# Side-chain changes in a minibinder against a Lactobacillus TipAS domain

The target is a TipAS antibiotic-recognition domain-containing protein from Lactobacillus, and the sequence used may cover only one domain of it.

Target sequence: MTKKADQQTEKNFNKMKVTEANLVRDLQAVVKDPSQIGKLSDKIFQNHQKWLKTIMPNYTPEIHLAIVNSYEKDKRYQSYYDDKAGKGATKALIKIVNEHLAS

Starting binder, 92 residues: SSAEKARRLRKEIRELLEELREEKAKGEPDPEELERLKKEIREKLDEFEENAQEAILEELLENGPAPLPGEDEEGGIDGTWKFKIEALRLIN

Computed backbone of the complex, before any changes:
Amino acid sequence: MTKKADQQTEKNFNKMKVTEANLVRDLQAVVKDPSQIGKLSDKIFQNHQKWLKTIMPNYTPEIHLAIVNSYEKDKRYQSYYDDKAGKGATKALIKIVNEHLAS
Amino acid sequence: SSAEKARRLRKEIRELLEELREEKAKGEPDPEELERLKKEIREKLDEFEENAQEAILEELLENGPAPLPGEDEEGGIDGTWKFKIEALRLIN
Repeated sequence: MTKKADQQTEKNFNKMKVTEANLVRDLQAVVKDPSQIGKLSDKIFQNHQKWLKTIMPNYTPEIHLAIVNSYEKDKRYQSYYDDKAGKGATKALIKIVNEHLAS
Repeated sequence: SSAEKARRLRKEIRELLEELREEKAKGEPDPEELERLKKEIREKLDEFEENAQEAILEELLENGPAPLPGEDEEGGIDGTWKFKIEALRLIN
């Protein structure tokens, strides 16, 4: 079975959007109920990793850490996740990624 | 810069896509010209993707997943994917 490049590219875009939506939904759950962080942390990490792998084929854990640490550089939360999932979402994401990759 | 290169390549690809559409609309399109245009578009699209990916990485390192300047149309993550999909549909 032969796939056309445009069909595969569209499929990959849709996967990226689904992954993004799932990440936002899980971050929203953690913001609304912080006791959920232990339960959702692996899924949040895996979806952020998957989202990055869709965007950049040469993903490394070092790049992943660099990206989330850049969110902290000027002590303001990135508005993207906080606007979509609630205040504190970006901070939770940074913590989850650092804890997952530092271990 | 990779962002400047990506913008230039997007313009060049749009011009080639217009030439492709014009050739396809002829009563007797030249098969050799069609293949030349498609090959050139594929080569430039590969170069565009490289530069767009690097520009996106630089933006992610600076601001996280925030949209690139120019909204979601041309310079953002979504816009880059949509441009690639549209171009591939026209040359396949």

The site is mostly helical. One target helix presents Phe13 and Met16 among the polar residues Asp6, Thr9, Glu10 and Lys17, and faces binder helix 3. Beside it, a hydrophobic and aromatic surface that includes Trp51, Ile55, Ile67 and several tyrosines faces binder helix 2 and the following loop.

All structures here are computer models, and the effects on binding are predicted from them rather than measured. Each mutant is compared with the parent sequence, meaning the best design up to that point.

## Helix 2 and the adjoining loop

The first mutant changes binder Gly64 to Leu, at a loop position that grazes target Tyr71. In terms of predicted binding, this is a step backward, and glycine stays. The mutant cannot be placed reliably on the target; the loop may need glycine's backbone freedom.

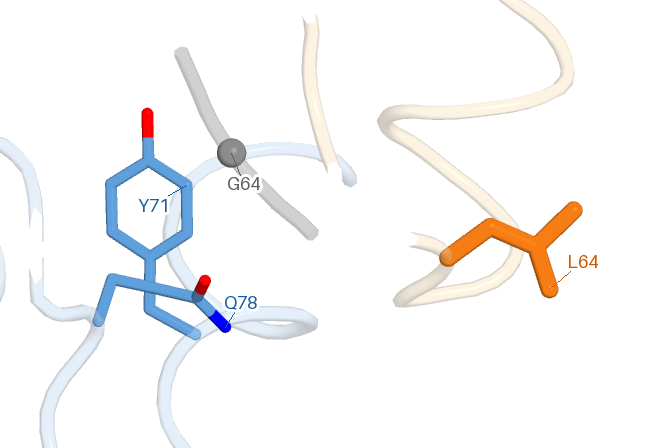
Gly64 to Leu is overlaid on the parent's pose near target Tyr71 and Gln78, with the old side chain gray, the new one orange and target residues blue. In every panel, a dashed line is a polar contact in that particular model; some don't hold up in repeat predictions, and the text doesn't count them.

Pro65 to Leu replaces a binder loop residue that rests against target Trp51, Tyr71, Tyr80 and Tyr81. The mutant behaves in the model as a greatly improved binder and becomes the parent sequence. Leu65 itself has no stable contact, but the binder shifts: its Leu57 gains target Ile63, and its Ala66 gains target Ile67 and Tyr71, while its Leu60 and Leu61 give up some packing. Removing proline's backbone constraint may let the loop settle into a better fit.

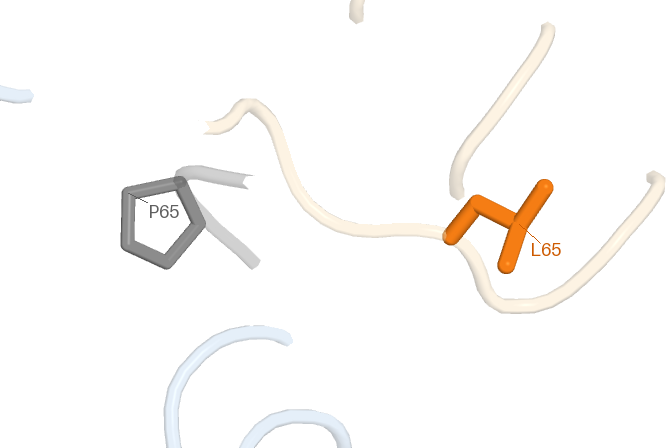
Pro65 to Leu is shown with the old binder overlaid on the new pose.

In binder helix 2, Ile56 to Tyr alters a residue lying against target Ile55 and Met56. The change is expected to leave the complex about as stable, and is not kept. Tyrosine only brushes those residues, so its extra bulk seems to add little. Elsewhere, binder Arg89 gains target Asp6 and binder Pro67 loses target Ile67.

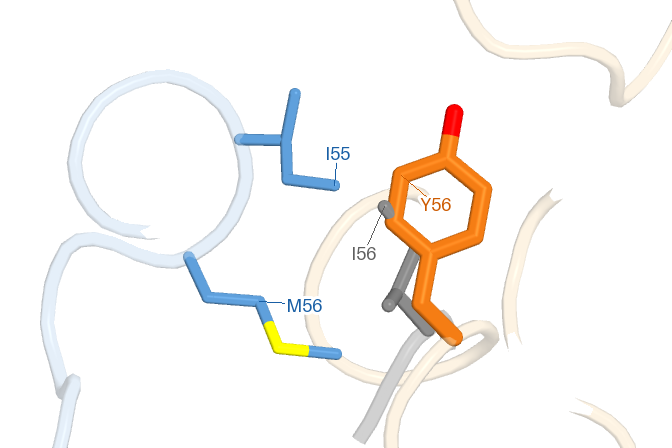
Ile56 to Tyr is shown beside target Ile55 and Met56.

Glu54 to Arg reverses a charge on the same helix, where glutamate lightly meets target Pro57. Predicted affinity increases, and the change is carried forward. Arginine makes the same marginal contact, so direct contacts do not explain the gain.

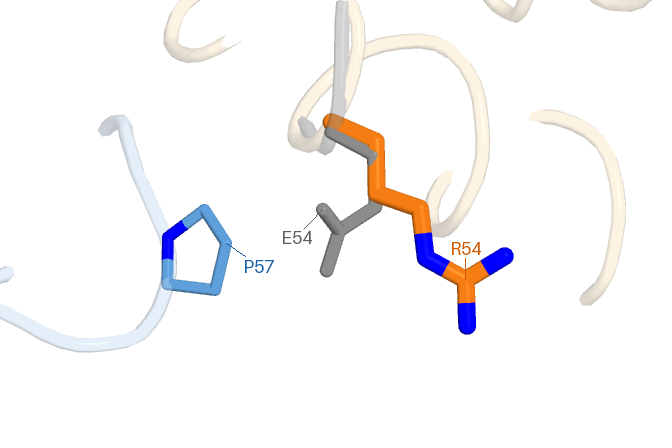
Glu54 to Arg is shown near target Pro57.

Gly70 to Arg adds a long, charged side chain where the binder loop skims target Lys17 and Glu20. Modelled binding deteriorates sharply, and glycine is retained. Arginine reaches target Tyr80 but lies near the target's positive Lys84, while binder Ile56 and Pro67 lose hydrophobic contacts. Charge repulsion and loop distortion may both contribute.

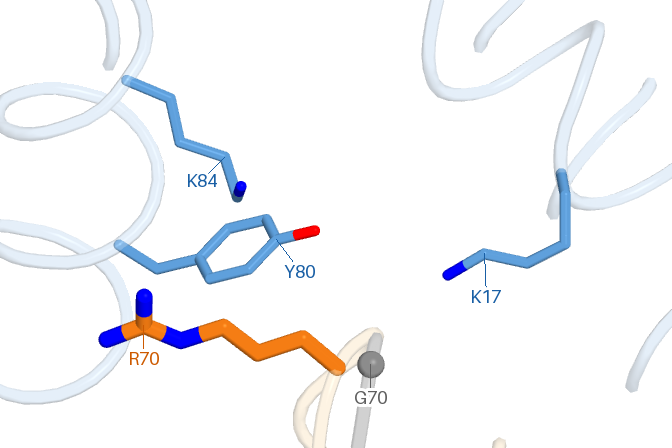
Gly70 to Arg is shown with target Lys17, Tyr80 and Lys84.

Pro67 to Tyr replaces a binder loop residue nestled among target Trp51, Ile55 and Ile67. For predicted binding this is a large setback, so proline stays. Tyr67 forms a backbone hydrogen bond with target Tyr77, but the proline's packing is gone, and binder Ala66 loses target Ile67 and Tyr71. The compact ring probably both fits this surface and positions its neighbor.

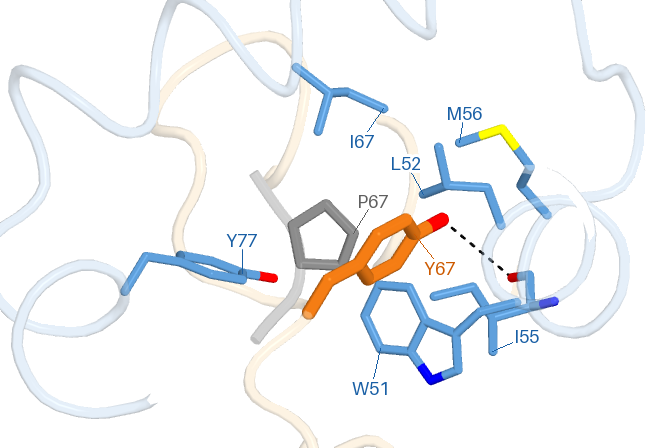
Pro67 to Tyr is shown among target Trp51, Ile55, Ile67 and Tyr77.

## The face of helix 3

Arg89 to Lys preserves the charge of a binder residue that forms a salt bridge with target Glu10. The mutant is predicted to bind about as well as the parent sequence, which is retained. Lysine keeps the bridge and also contacts target Asp6, suggesting that either positive side chain serves.

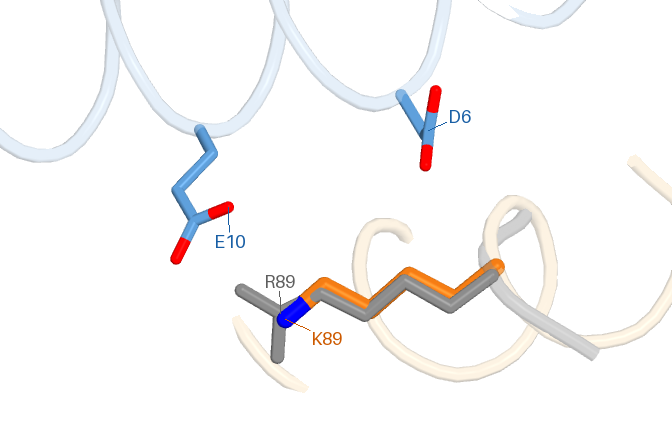
Arg89 to Lys is shown with target Asp6 and Glu10.

Ile85 to Lys puts a charge where the binder presses against target Thr9, Glu10 and Phe13. The change is expected to weaken the complex greatly and is dropped. No dependable bound arrangement emerges. Despite the nearby glutamate, this position appears to need nonpolar packing.

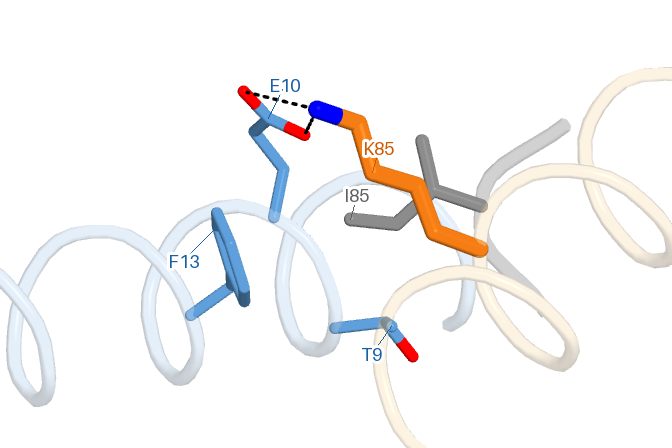
Ile85 to Lys is shown against target Thr9, Glu10 and Phe13.

Lys84 to Ile makes the opposite exchange at a binder residue that leans on target Thr9. Computed affinity decreases, and lysine stays. Isoleucine hardly reaches Thr9, and binder Trp81 and Ile85 lose part of their packing. The shorter, branched side chain may disturb how the helix sits.

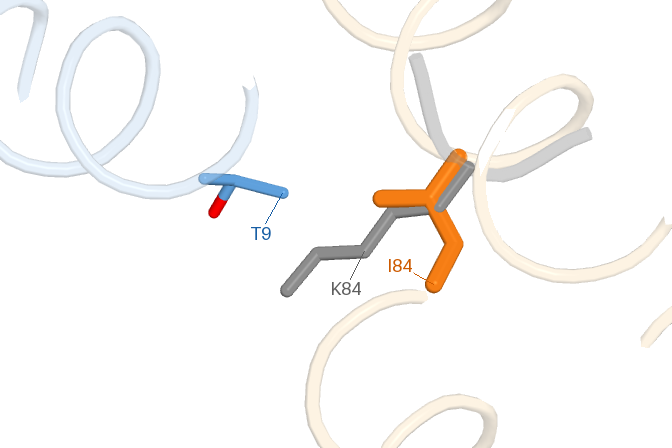
Lys84 to Ile in the binder is shown beside target Thr9.

## The loop and both flanking helices

One mutant combines Gln53 to Leu with Ala66 to Tyr. Binder Gln53 contacts target Pro57, while binder Ala66 sits against target Ile67, Tyr71 and Tyr77, with a backbone hydrogen bond to the last. Predicted binding deteriorates severely, and neither change is kept. The mutant has no reliable placement. Crowding at position 66 is plausible, but the two effects cannot be separated.

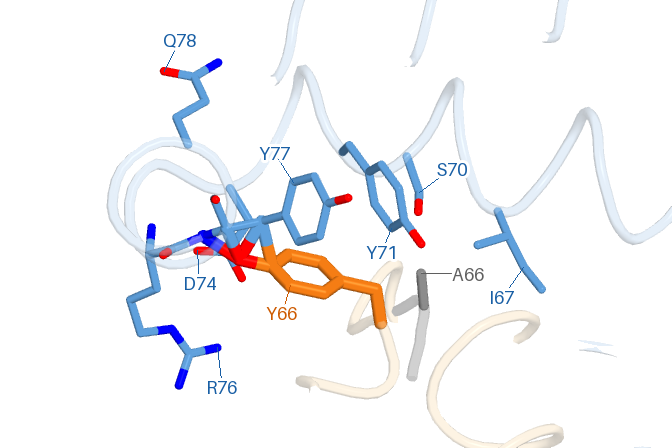
Ala66 to Tyr is shown among target Ile67, Ser70, Tyr71 and Tyr77.

Arg54 to Lys is paired with Leu88 to Glu. In the parent sequence, Arg54 grazes target Pro57 and Leu88 rests on target Asp6 and Thr9. The pair is neither a gain nor a loss in predicted binding, and is not adopted. Lys54 has no persistent contact, while Glu88 hydrogen-bonds to target Thr9, suggesting that position 88 can accommodate a polar group.

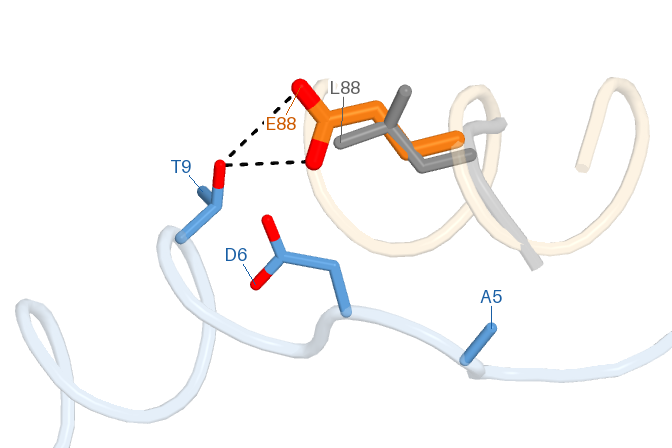
Leu88 to Glu is shown with target Ala5, Asp6 and Thr9.

Asp78 to Glu and Arg89 to Glu together alter two salt-bridging binder residues. Asp78 pairs with target Lys17, touches Phe13 and lies near Glu20, while Arg89 pairs with target Glu10. The mutant behaves in the model as a badly compromised binder and is discarded. Its position on the target is uncertain. Glu89 might repel target Glu10, although this pair alone cannot show which change is responsible.

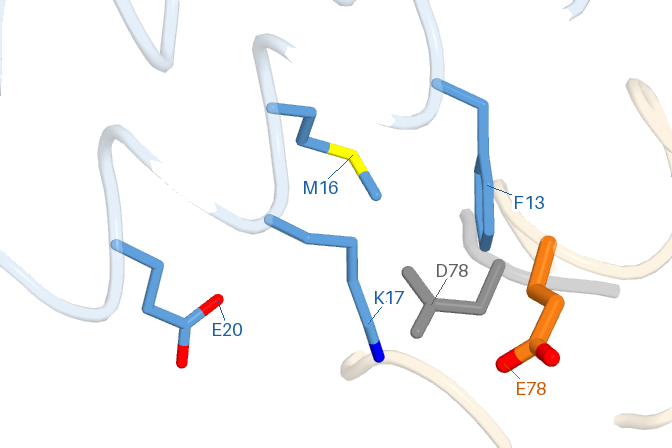
Asp78 to Glu is shown with target Phe13, Met16, Lys17 and Glu20.

Ala66 to Lys alone changes the binder residue lodged against target Ile67, Tyr71 and Tyr77. It is expected to weaken the complex markedly, so alanine remains. No trustworthy bound structure results. Together with the mutant carrying tyrosine here, this suggests there is room only for a small side chain.

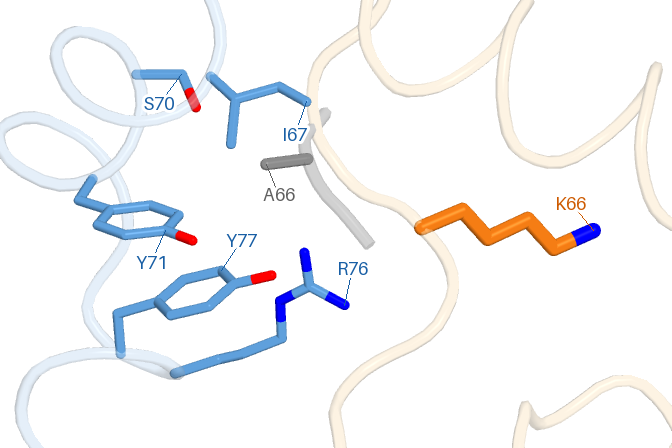
Ala66 to Lys is overlaid on the parent's pose near target Ile67, Tyr71 and Tyr77.

Glu49 to Phe accompanies Leu88 to Gln. Binder Glu49 has no lasting target contact, whereas Leu88 meets target Asp6 and Thr9. Predicted affinity increases, and both changes enter the parent sequence. Gln88 hydrogen-bonds to both target residues, a role that suits a neutral amide, while Phe49 still has no regular partner. Binder Gln53 also gains a hydrogen bond to the backbone of target Thr54 and packing against Ile55, and binder Trp81 gains contact with Thr54. Glutamine offers the more visible explanation, but an indirect effect of phenylalanine cannot be excluded.

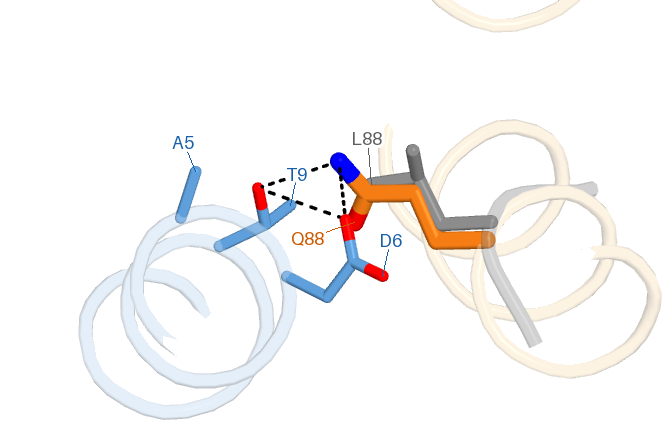
Leu88 to Gln is shown with target Ala5, Asp6 and Thr9.

Asp78 to Glu, now on its own, lengthens the binder side chain that contacts target Phe13 and Lys17. Modelled binding falls steeply, and aspartate is kept. The mutant lacks a reliable bound position even though its charge is unchanged. The extra methylene may misalign the salt bridge or push the carboxylate toward target Glu20, and this change could suffice to explain the earlier double mutant.

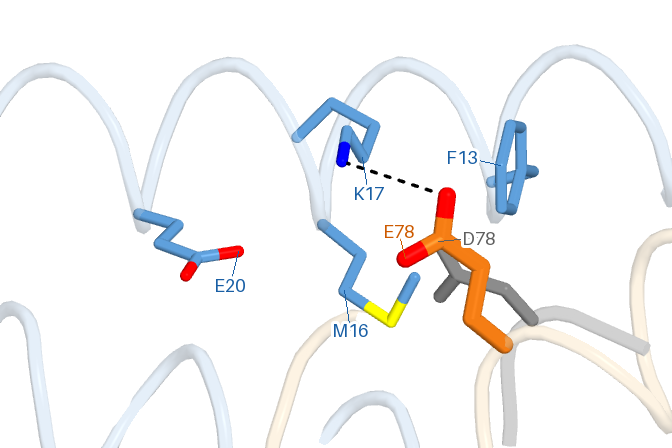
The single change Asp78 to Glu is shown near target Phe13, Lys17 and Glu20.

Trp81 to Leu shrinks a binder residue that spans target Thr9, Asn12, Phe13, Met16 and Thr54. In terms of predicted binding, this is a major step backward, and tryptophan stays. No convincing complex is obtained. Leucine is hydrophobic but probably too small to bridge two target helices as the indole ring does.

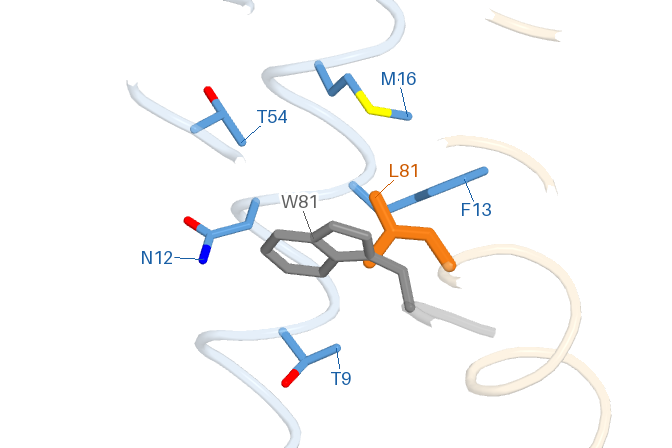
Trp81 to Leu is shown among target Thr9, Asn12, Phe13, Met16 and Thr54.

Leu57 to Tyr is combined with Gln88 to Lys. Binder Leu57 lies against target Ile63, and Gln88 hydrogen-bonds to target Asp6 and Thr9. The mutant is predicted to be a much poorer binder and is set aside. Tyr57 contacts target Met56 and Pro57 instead of Ile63, and Lys88 touches Asp6 without either hydrogen bond. Binder Gln53, Pro67 and Trp81 also lose contacts. Either change, or both, could account for the loss.

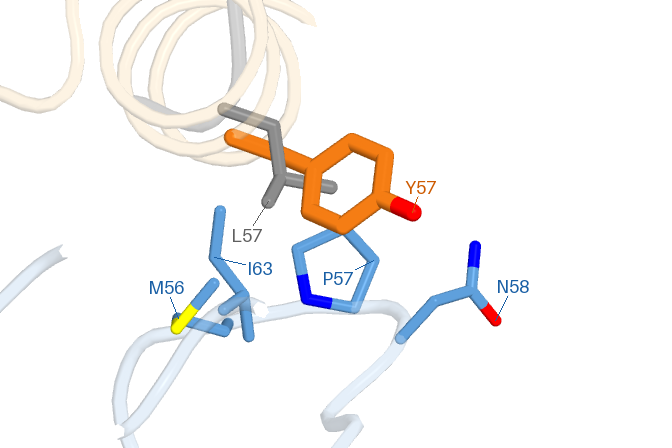
Leu57 to Tyr is shown with target Met56, Pro57, Asn58 and Ile63.

## The whole interface

The best design carries Glu49 to Phe, Glu54 to Arg, Pro65 to Leu and Leu88 to Gln. It is predicted to bind far better than the starting binder, and its interface is modelled with confidence.

Final binder: SSAEKARRLRKEIRELLEELREEKAKGEPDPEELERLKKEIREKLDEFFENAQRAILEELLENGLAPLPGEDEEGGIDGTWKFKIEAQRLIN

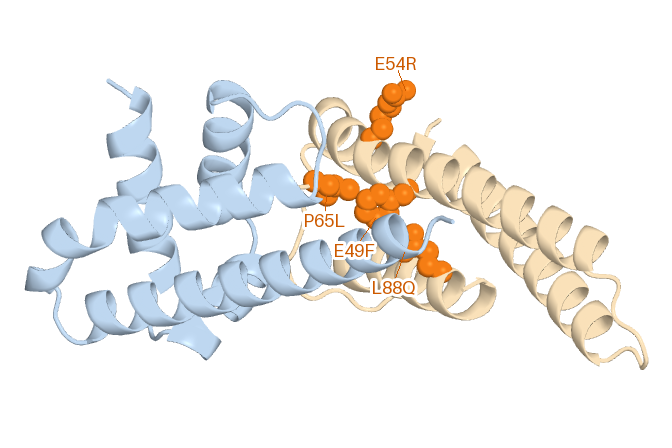
The final complex is shown with the target pale blue, the binder pale orange and the side chains that differ from the start as orange spheres.

On binder helix 3, the predictions favor a nonpolar center with matched polar groups around it. A broad aromatic at 81 and a hydrophobic side chain at 85 cover target Phe13. Around them, the short Asp78 pairs with target Lys17, arginine or lysine at 89 pairs with target Glu10, and binder Lys84 reaches target Thr9. Glutamine at 88 appears to suit target Asp6 and Thr9, although its benefit is seen only together with binder Phe49.

Against the target's aromatic surface, the predictions favor a binder loop with small Ala66, compact Pro67, glycines at 64 and 70, and leucine rather than proline at 65. On helix 2, Ile56, Leu57 and Leu60 supply aliphatic packing, and arginine is preferred to glutamate at 54 for reasons the contacts do not reveal. The models argue against bulky replacements at 66, 67 or 70, a positive charge at 85, a smaller side chain at 81, and even a one-carbon extension of the acid at 78.